# Side-chain chemistry of a minibinder against a Microbacterium alcohol dehydrogenase

This site on an alcohol dehydrogenase from Microbacterium posed a problem of mixed chemistry. Aromatic and aliphatic side chains lay among histidines, basic residues and loop backbone, so a binder had to cover nonpolar surface while accommodating the polar groups around it. All structures and outcomes described here were computational predictions, untested by experiment.

Target sequence, possibly a single domain: MRERLCSKVGCAREAVTTLTFDYGDQMAALGPLGGGTDPHAHDLCAIHTDRLSVPKGWVVIRHETLRV

Starting minibinder, 94 residues: SIIEKLKILANIHAPIMHRLMKDPGSKKLSDQLASVALTLAKLLKRAREEGGYSEEEEDLMDFIRNMVIDGVVFLKENGQGKEIVERTMRILNQ

The predicted pose of the binder on its target:
Amino acid sequence: MRERLCSKVGCAREAVTTLTFDYGDQMAALGPLGGGTDPHAHDLCAIHTDRLSVPKGWVVIRHETLRV
Amino acid sequence: SIIEKLKILANIHAPIMHRLMKDPGSKKLSDQLASVALTLAKLLKRAREEGGYSEEEEDLMDFIRNMVIDGVVFLKENGQGKEIVERTMRILNQ
């Protein structure tokens, strides 16, 4: 059994969300943890999922909840 | 400032990555991405050593770090830029 940890440097919290990138639309997509088969999936804990900060020109999509 | 350079380079990295994903064997695009990725990694290391950034700035730097990792993983998967990919990963993990 492999524990999946947050990818933030210095964070030891368990991951609960997966970040993926869409470079064509400059979208950062936050979704549930996948099966761990996508090397382009970047895992985040709840705290760093909630705090995600992106450069101007990027949009964050949170498919688990509607955030308005 | 380092944050402004990071933002500029991240927005250069993204379209190169988009084009490369359509043409993964392109040596030219791979070399361009690797060069930008290495520069980003060095700036991220300098920022970490300097310290004193706000929580929002640190979260932004982490987002950019994950973007750089995503790109070098793509290069590795396609057998491109091996030496620069390895150097970049070493810097990111320092």
């Amino acid at each position: 059994m492999r524990e999946r940890l947050c990818s933030k440097v210095g964070c030891a919290r368990e991951a609960v969300t997966t970040l993926t990138f869409d470079y064509g639309d400059q979208m950062a997509a936050l979704g549930p943890l996948g099966g761990g088969t996508d090397p382009h999936a970047h895992d985040l804990c709840a705290i760093h999922t909630d705090r995600l900060s992106v450069p101007k020109g990027w949009v964050v999509i949170r498919h688990e909840t509607l955030r308005v | 400032s380092i944050i402004e350079k990071l933002k500029i380079l991240a927005n250069i990295h993204a379209p190169i990555m988009h084009r490369l994903m359509k043409d993964p064997g392109s040596k030219k695009l791979s070399d361009q991405l690797a060069s930008v990725a290495l520069t980003l990694a060095k700036l991220l290391k300098r920022a970490r050593e300097e310290g004193g950034y706000s929580e929002e700035e640190e979260d932004l730097m982490d987002f950019i770090r994950n973007m750089v990792i995503d790109g070098v993983v793509f290069l590795k998967e396609n057998g491109q830029g091996k030496e620069i990919v390895e150097r970049t990963m070493r810097i990111l993990n320092q």

The binder met the target through helices 1 and 3. Each mutant was made from, and compared with, the best design so far, termed the incumbent.

## 1. E56P/E58L/E77Y

The predicted binding outlook for E56P/E58L/E77Y was strongly negative. In helix 3, E77 had hydrogen-bonded to target H40, whereas tyrosine found no steady partner. Positions 56 and 58 had only grazed the target, although proline may have disturbed the helix. The starting design remained the incumbent.

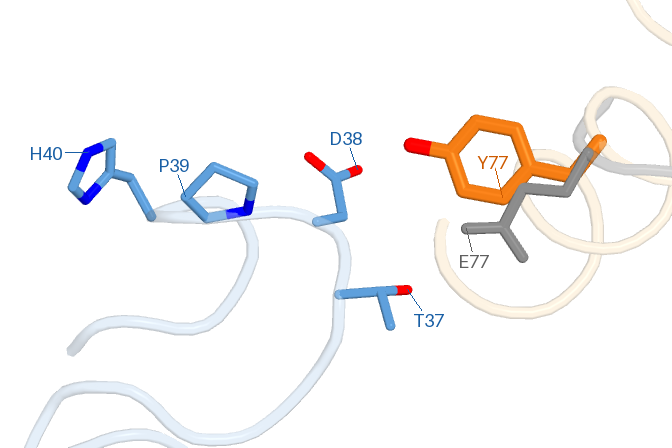
E77Y beside target P39 and H40, with the old side chain gray, the new one orange and target residues blue. Throughout, dashed lines are the polar contacts of just the one model drawn; the description keeps to bonds found in a majority of the models.

## 2. A14L/L60V/F74N

As a variant of the incumbent, A14L/L60V/F74N was predicted to be a weaker binder. The shorter V60 lost target V54, and N74 scarcely reached target H40. L14 kept alanine's partners, but its bulk may have displaced binder N11, whose hydrogen bonds to target K56 and W58 disappeared.

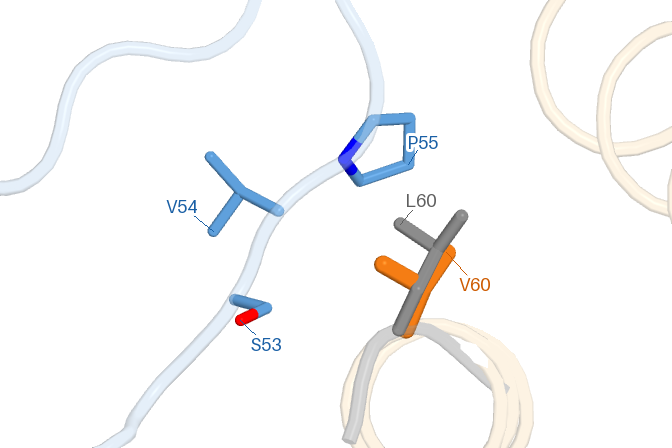
L60V beside target S53, V54 and P55.

## 3. H18T/E56S/E58Q

H18T/E56S/E58Q weakened predicted binding. In helix 1, T18 hydrogen-bonded to the backbone of target Y23 and G24, but neither it nor binder M21 still lay against Y23. Positions 56 and 58 stayed peripheral. The new bonds perhaps failed to repay the lost packing.

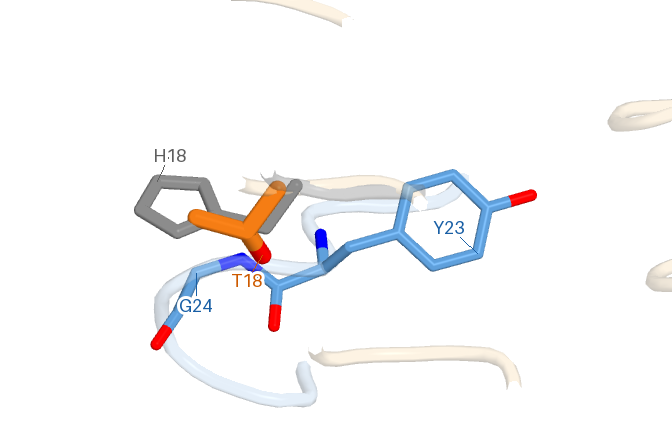
H18T beside target Y23 and G24.

## 4. K7E/P15S

For this binder, K7E/P15S was computed to be binding-neutral. In helix 1, E7 settled against target P55, which lysine had only brushed, and hydrogen-bonded to the backbone of target K56. Position 15 had no steady partner in either form. The added contacts brought no evident benefit, and the incumbent stood.

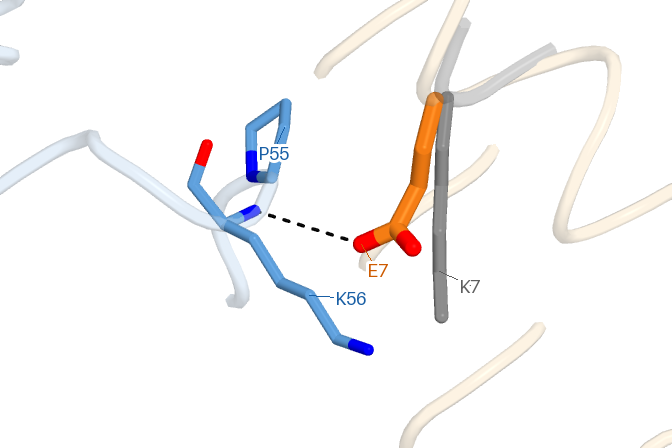
K7E beside target P55 and K56.

## 5. N11Y/M67G

By the model's reckoning, N11Y/M67G bound far more weakly than the incumbent, and it could not be placed reliably. N11 had hydrogen-bonded to target K56 and W58, while M67 had touched target F21, Y23 and W58. Tyrosine may have crowded the loop, and glycine probably left a cavity.

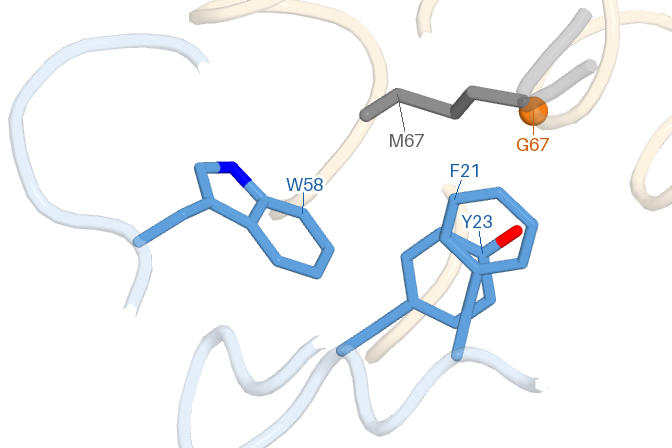
M67G with target F21, Y23 and W58.

## 6. D59Y/D70T/V73W

Against the incumbent, the predicted binding of D59Y/D70T/V73W was judged far worse, with no dependable bound structure. The substitutions removed carboxylates that had formed salt bridges to target K8 and R51 (D59) and hydrogen bonds to target Y23, H40 and H42 (D70). Tryptophan may also have been too bulky beside target P39.

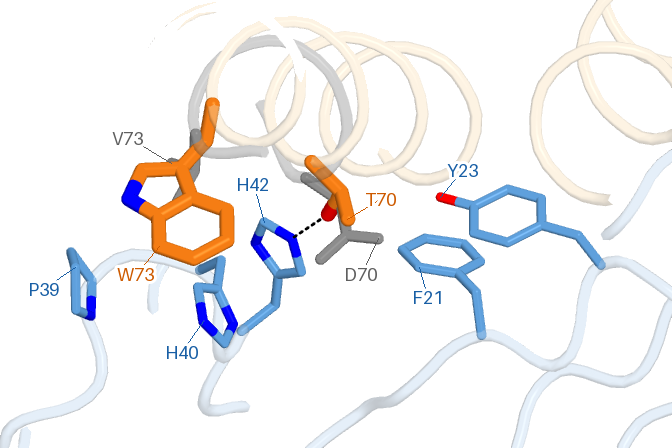
D70T/V73W with target Y23, P39, H40 and H42.

## 7. N11Q/D70Y

The computed outlook for N11Q/D70Y was strongly negative, and its placement was uncertain. Both substitutions enlarged short hydrogen-bonding side chains. Glutamine may have overshot target K56 and W58, and tyrosine may not have fitted among target Y23, H40 and H42.

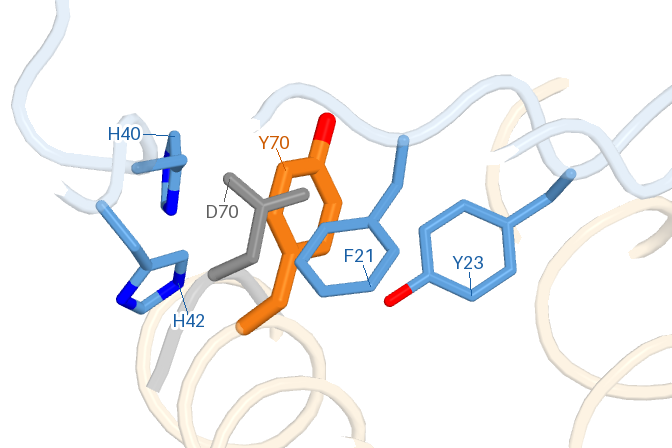
D70Y with target F21, Y23, H40 and H42.

## 8. D62A/N66F/V73T

D62A/N66F/V73T was predicted to be a stronger binder and became the incumbent. F66 gave up asparagine's hydrogen bond to target S7 but extended its contacts beyond target F21 and H42 to the strand leucines L19 and L44. A62 and T73 kept their predecessors' partners, while binder D70 lost target H42. Nonpolar burial by F66 was a plausible cause, though it was not tested alone.

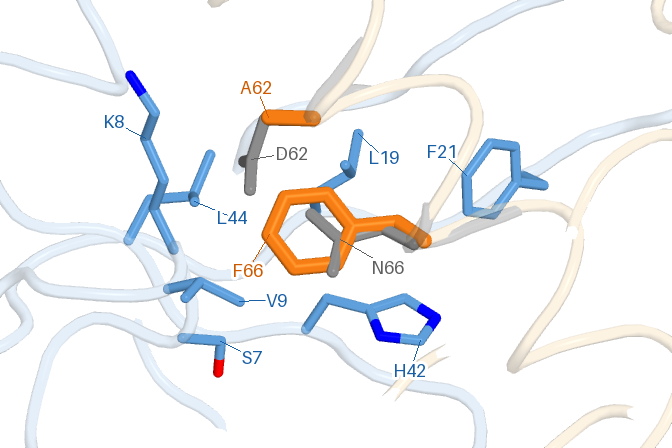
N66F/D62A with target K8, L19, F21, H42 and L44.

## 9. A14T/E56Q

A14T/E56Q had no appreciable effect on predicted binding and was not retained. T14 added target Y23 to its neighbours Q26 and W58, while binder N11 lost its bond to W58, possibly an even trade. Q56 remained at the margin near target S53.

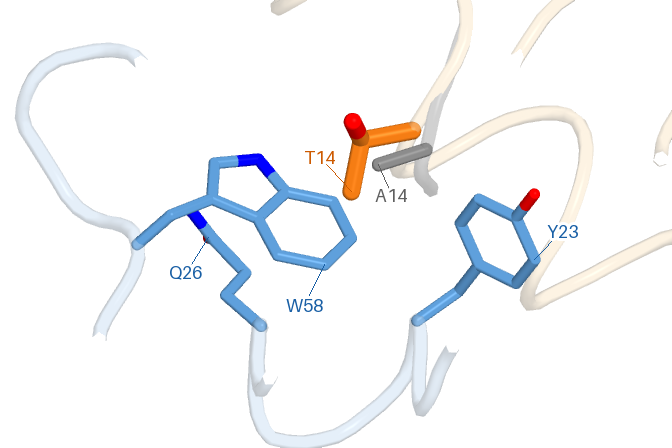
A14T among target Y23, Q26 and W58.

## 10. A10M/E55W

For this binder, A10M/E55W hindered modelled binding. M10 reached target P55 and W58, but binder N11 lost its hydrogen bonds, suggesting competition for space. W55 still touched target R51 but could not form glutamate's salt bridge.

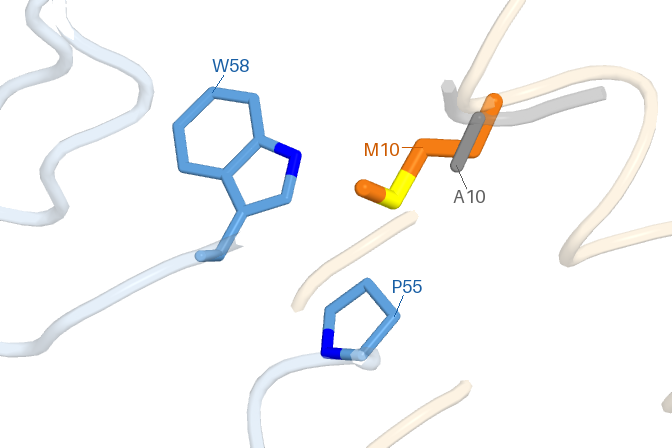
A10M beside target P55 and W58.

## 11. E58W/F63Y/F66H

By the model's reckoning, E58W/F63Y/F66H was a far weaker binder, lacking a trustworthy bound arrangement. E58 had been peripheral, but F63 had nestled among target F21, A28, L52, V54, P55 and W58, with F66 alongside. Burying a hydroxyl and an imidazole in such nonpolar surroundings was probably costly.

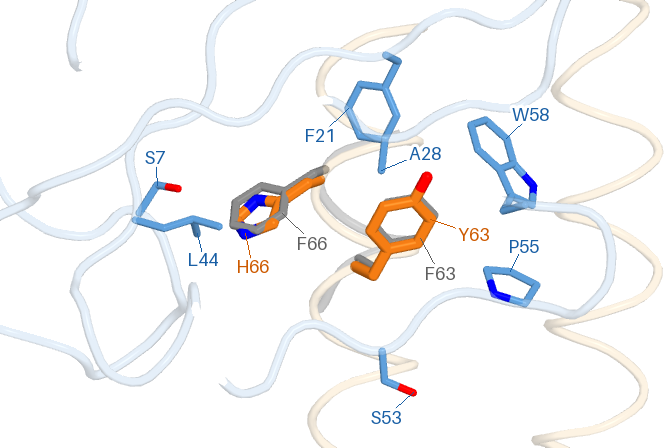
F63Y/F66H with target F21, A28, L44 and W58.

## 12. M21I/D70I

Compared with the incumbent, M21I/D70I was judged far worse in predicted binding, and its position was unresolved. M21 had only skimmed target Y23, whereas D70 had hydrogen-bonded to target Y23 and H40. Isoleucine's inability to replace those bonds seemed the likelier explanation.

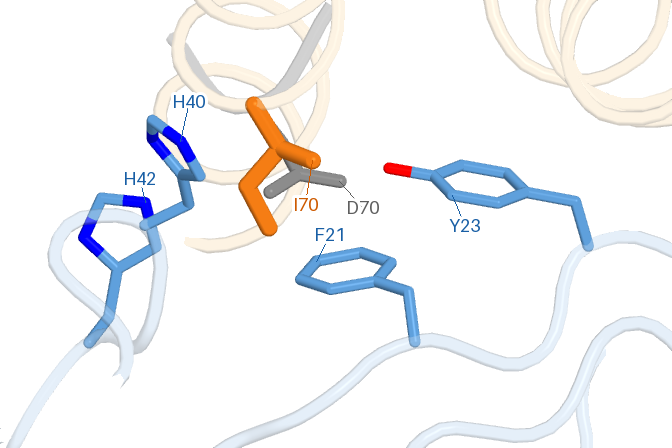
D70I with target F21, Y23, H40 and H42.

## 13. E56Q/D59F

The predicted outlook for E56Q/D59F was neutral, leaving the incumbent in place. F59 exchanged salt bridges with target K8 and R51 for ring contacts with target H48 and R51, while Q56 remained marginal. Either the salt bridges contributed little or the new packing compensated.

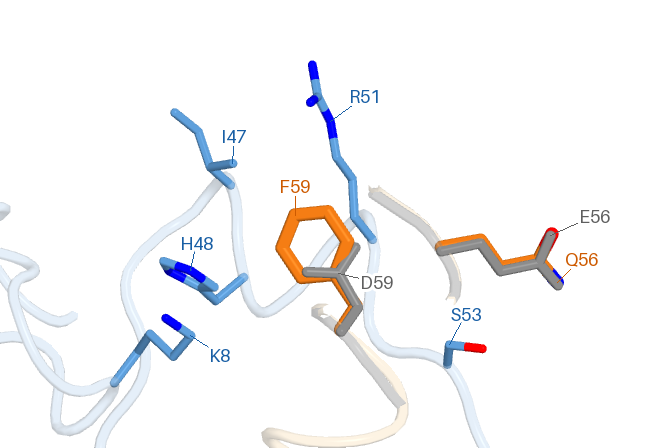
D59F/E56Q with target K8, H48, R51 and S53.

## 14. M17W/E55N/L60S

As a variant of the incumbent, M17W/E55N/L60S was expected to bind far more weakly. W17 additionally reached target H40, but binder A14 and H18 lost contacts, and N55 lacked the salt bridge to target R51. S60 hydrogen-bonded to target S53 while abandoning V54 and P55, plausibly leaving nonpolar surface uncovered.

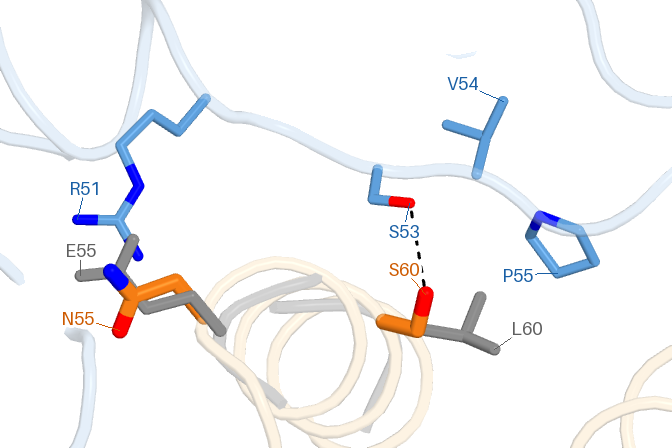
L60S/E55N with target R51, S53, V54 and P55.

## 15. K7E/E55Q

K7E/E55Q improved predicted binding and was carried forward. E7 again engaged target P55 and the K56 backbone, while Q55 rested against target R51 without a salt bridge. Because K7E had been neutral alongside P15S, the gain could have reflected Q55, the retained P15 or the altered incumbent. The contacts did not settle which.

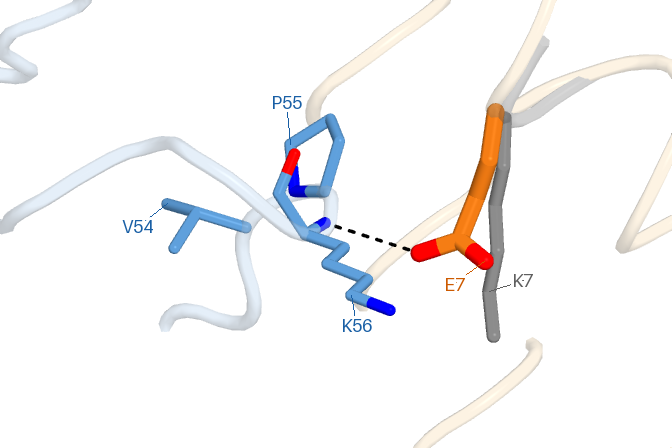
K7E beside target V54, P55 and K56.

## 16. D70N/F74L

For this binder, D70N/F74L helped predicted binding, giving a new incumbent. N70 kept the hydrogen bond to target Y23 and also bonded to target H42 and the H40 backbone, while L74 largely withdrew from H40. An amide, able both to donate and to accept hydrogen bonds, may have suited this cluster better than a carboxylate, although F74L could have contributed.

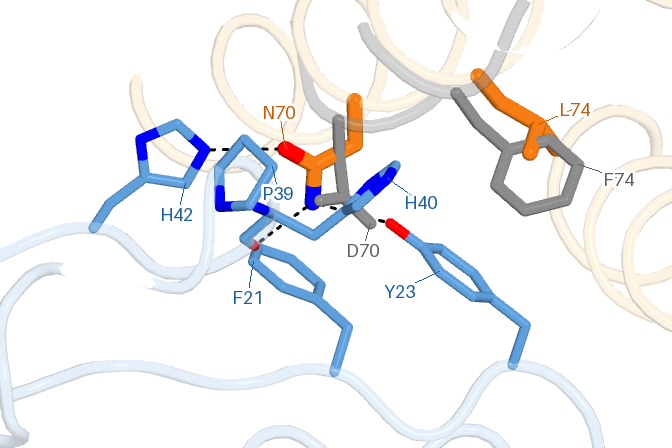
D70N/F74L with target Y23, H40 and H42.

## 17. A14E/N70Q

By the model's reckoning, A14E/N70Q bound far more weakly than the incumbent. E14 gained hydrogen bonds to the backbone of target G24 and Q26, while Q70 kept those to target H40 and H42 but lost Y23. Partial burial of glutamate, or an overlong amide, may have outweighed the additions.

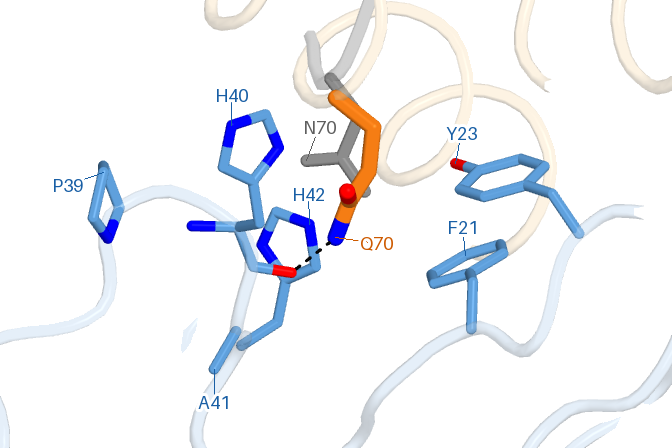
N70Q among target F21, Y23, H40 and H42.

## 18. Q55E/N70D

Against the incumbent, the predicted binding of Q55E/N70D was judged worse. E55 recovered its salt bridge with target R51, and D70 hydrogen-bonded to target Y23, H40 and H42, though no longer to the H40 backbone. This reversion supported the neutral amides as a pair without separating their contributions.

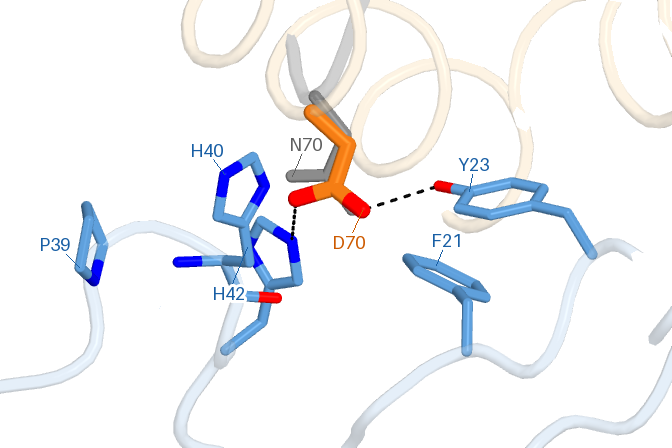
N70D among target F21, Y23, H40 and H42.

## The resulting design and the target's preferences

The best design was mutant 16, carrying K7E/E55Q/D62A/N66F/D70N/V73T/F74L. It was predicted to bind far better than the starting design, with a confidently modelled interface.

Final sequence: SIIEKLEILANIHAPIMHRLMKDPGSKKLSDQLASVALTLAKLLKRAREEGGYSQEEEDLMAFIRFMVINGVTLLKENGQGKEIVERTMRILNQ

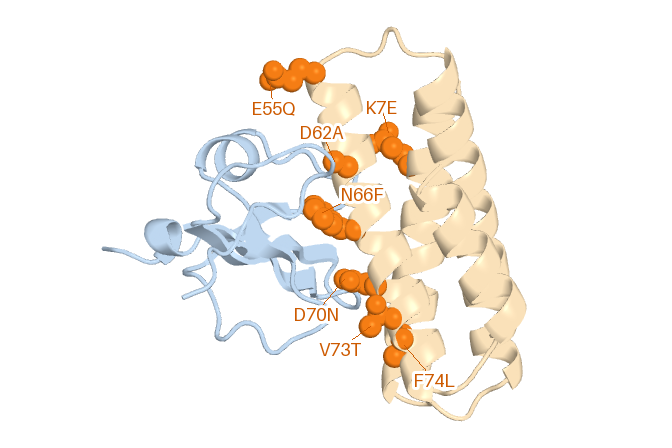
The final complex, with the target pale blue, the binder pale orange and side chains that differ from the start as orange spheres.

Since substitutions always came in groups, individual preferences remained inferences. The predictions favoured a hydrophobic centre on binder helix 3: leucine at 60 over target V54 and P55, phenylalanines at 63 and 66 against the nonpolar strand residues, and methionine at 67 beside target F21 and W58. At binder position 70 they favoured a short hydrogen-bonding side chain, preferably asparagine, facing target Y23, H40 and H42. Binder T73 and E77 flanked this cluster, and glutamine sufficed at 55 without a salt bridge.

On helix 1, the favoured arrangement had E7 and N11 bonding to the target K56 backbone, a small residue at 14, and M17 and H18 covering target Y23. The predictions argued against smaller or more polar residues in the hydrophobic centre, bulky or β-branched residues at 70, crowding around N11, and proline within helix 3.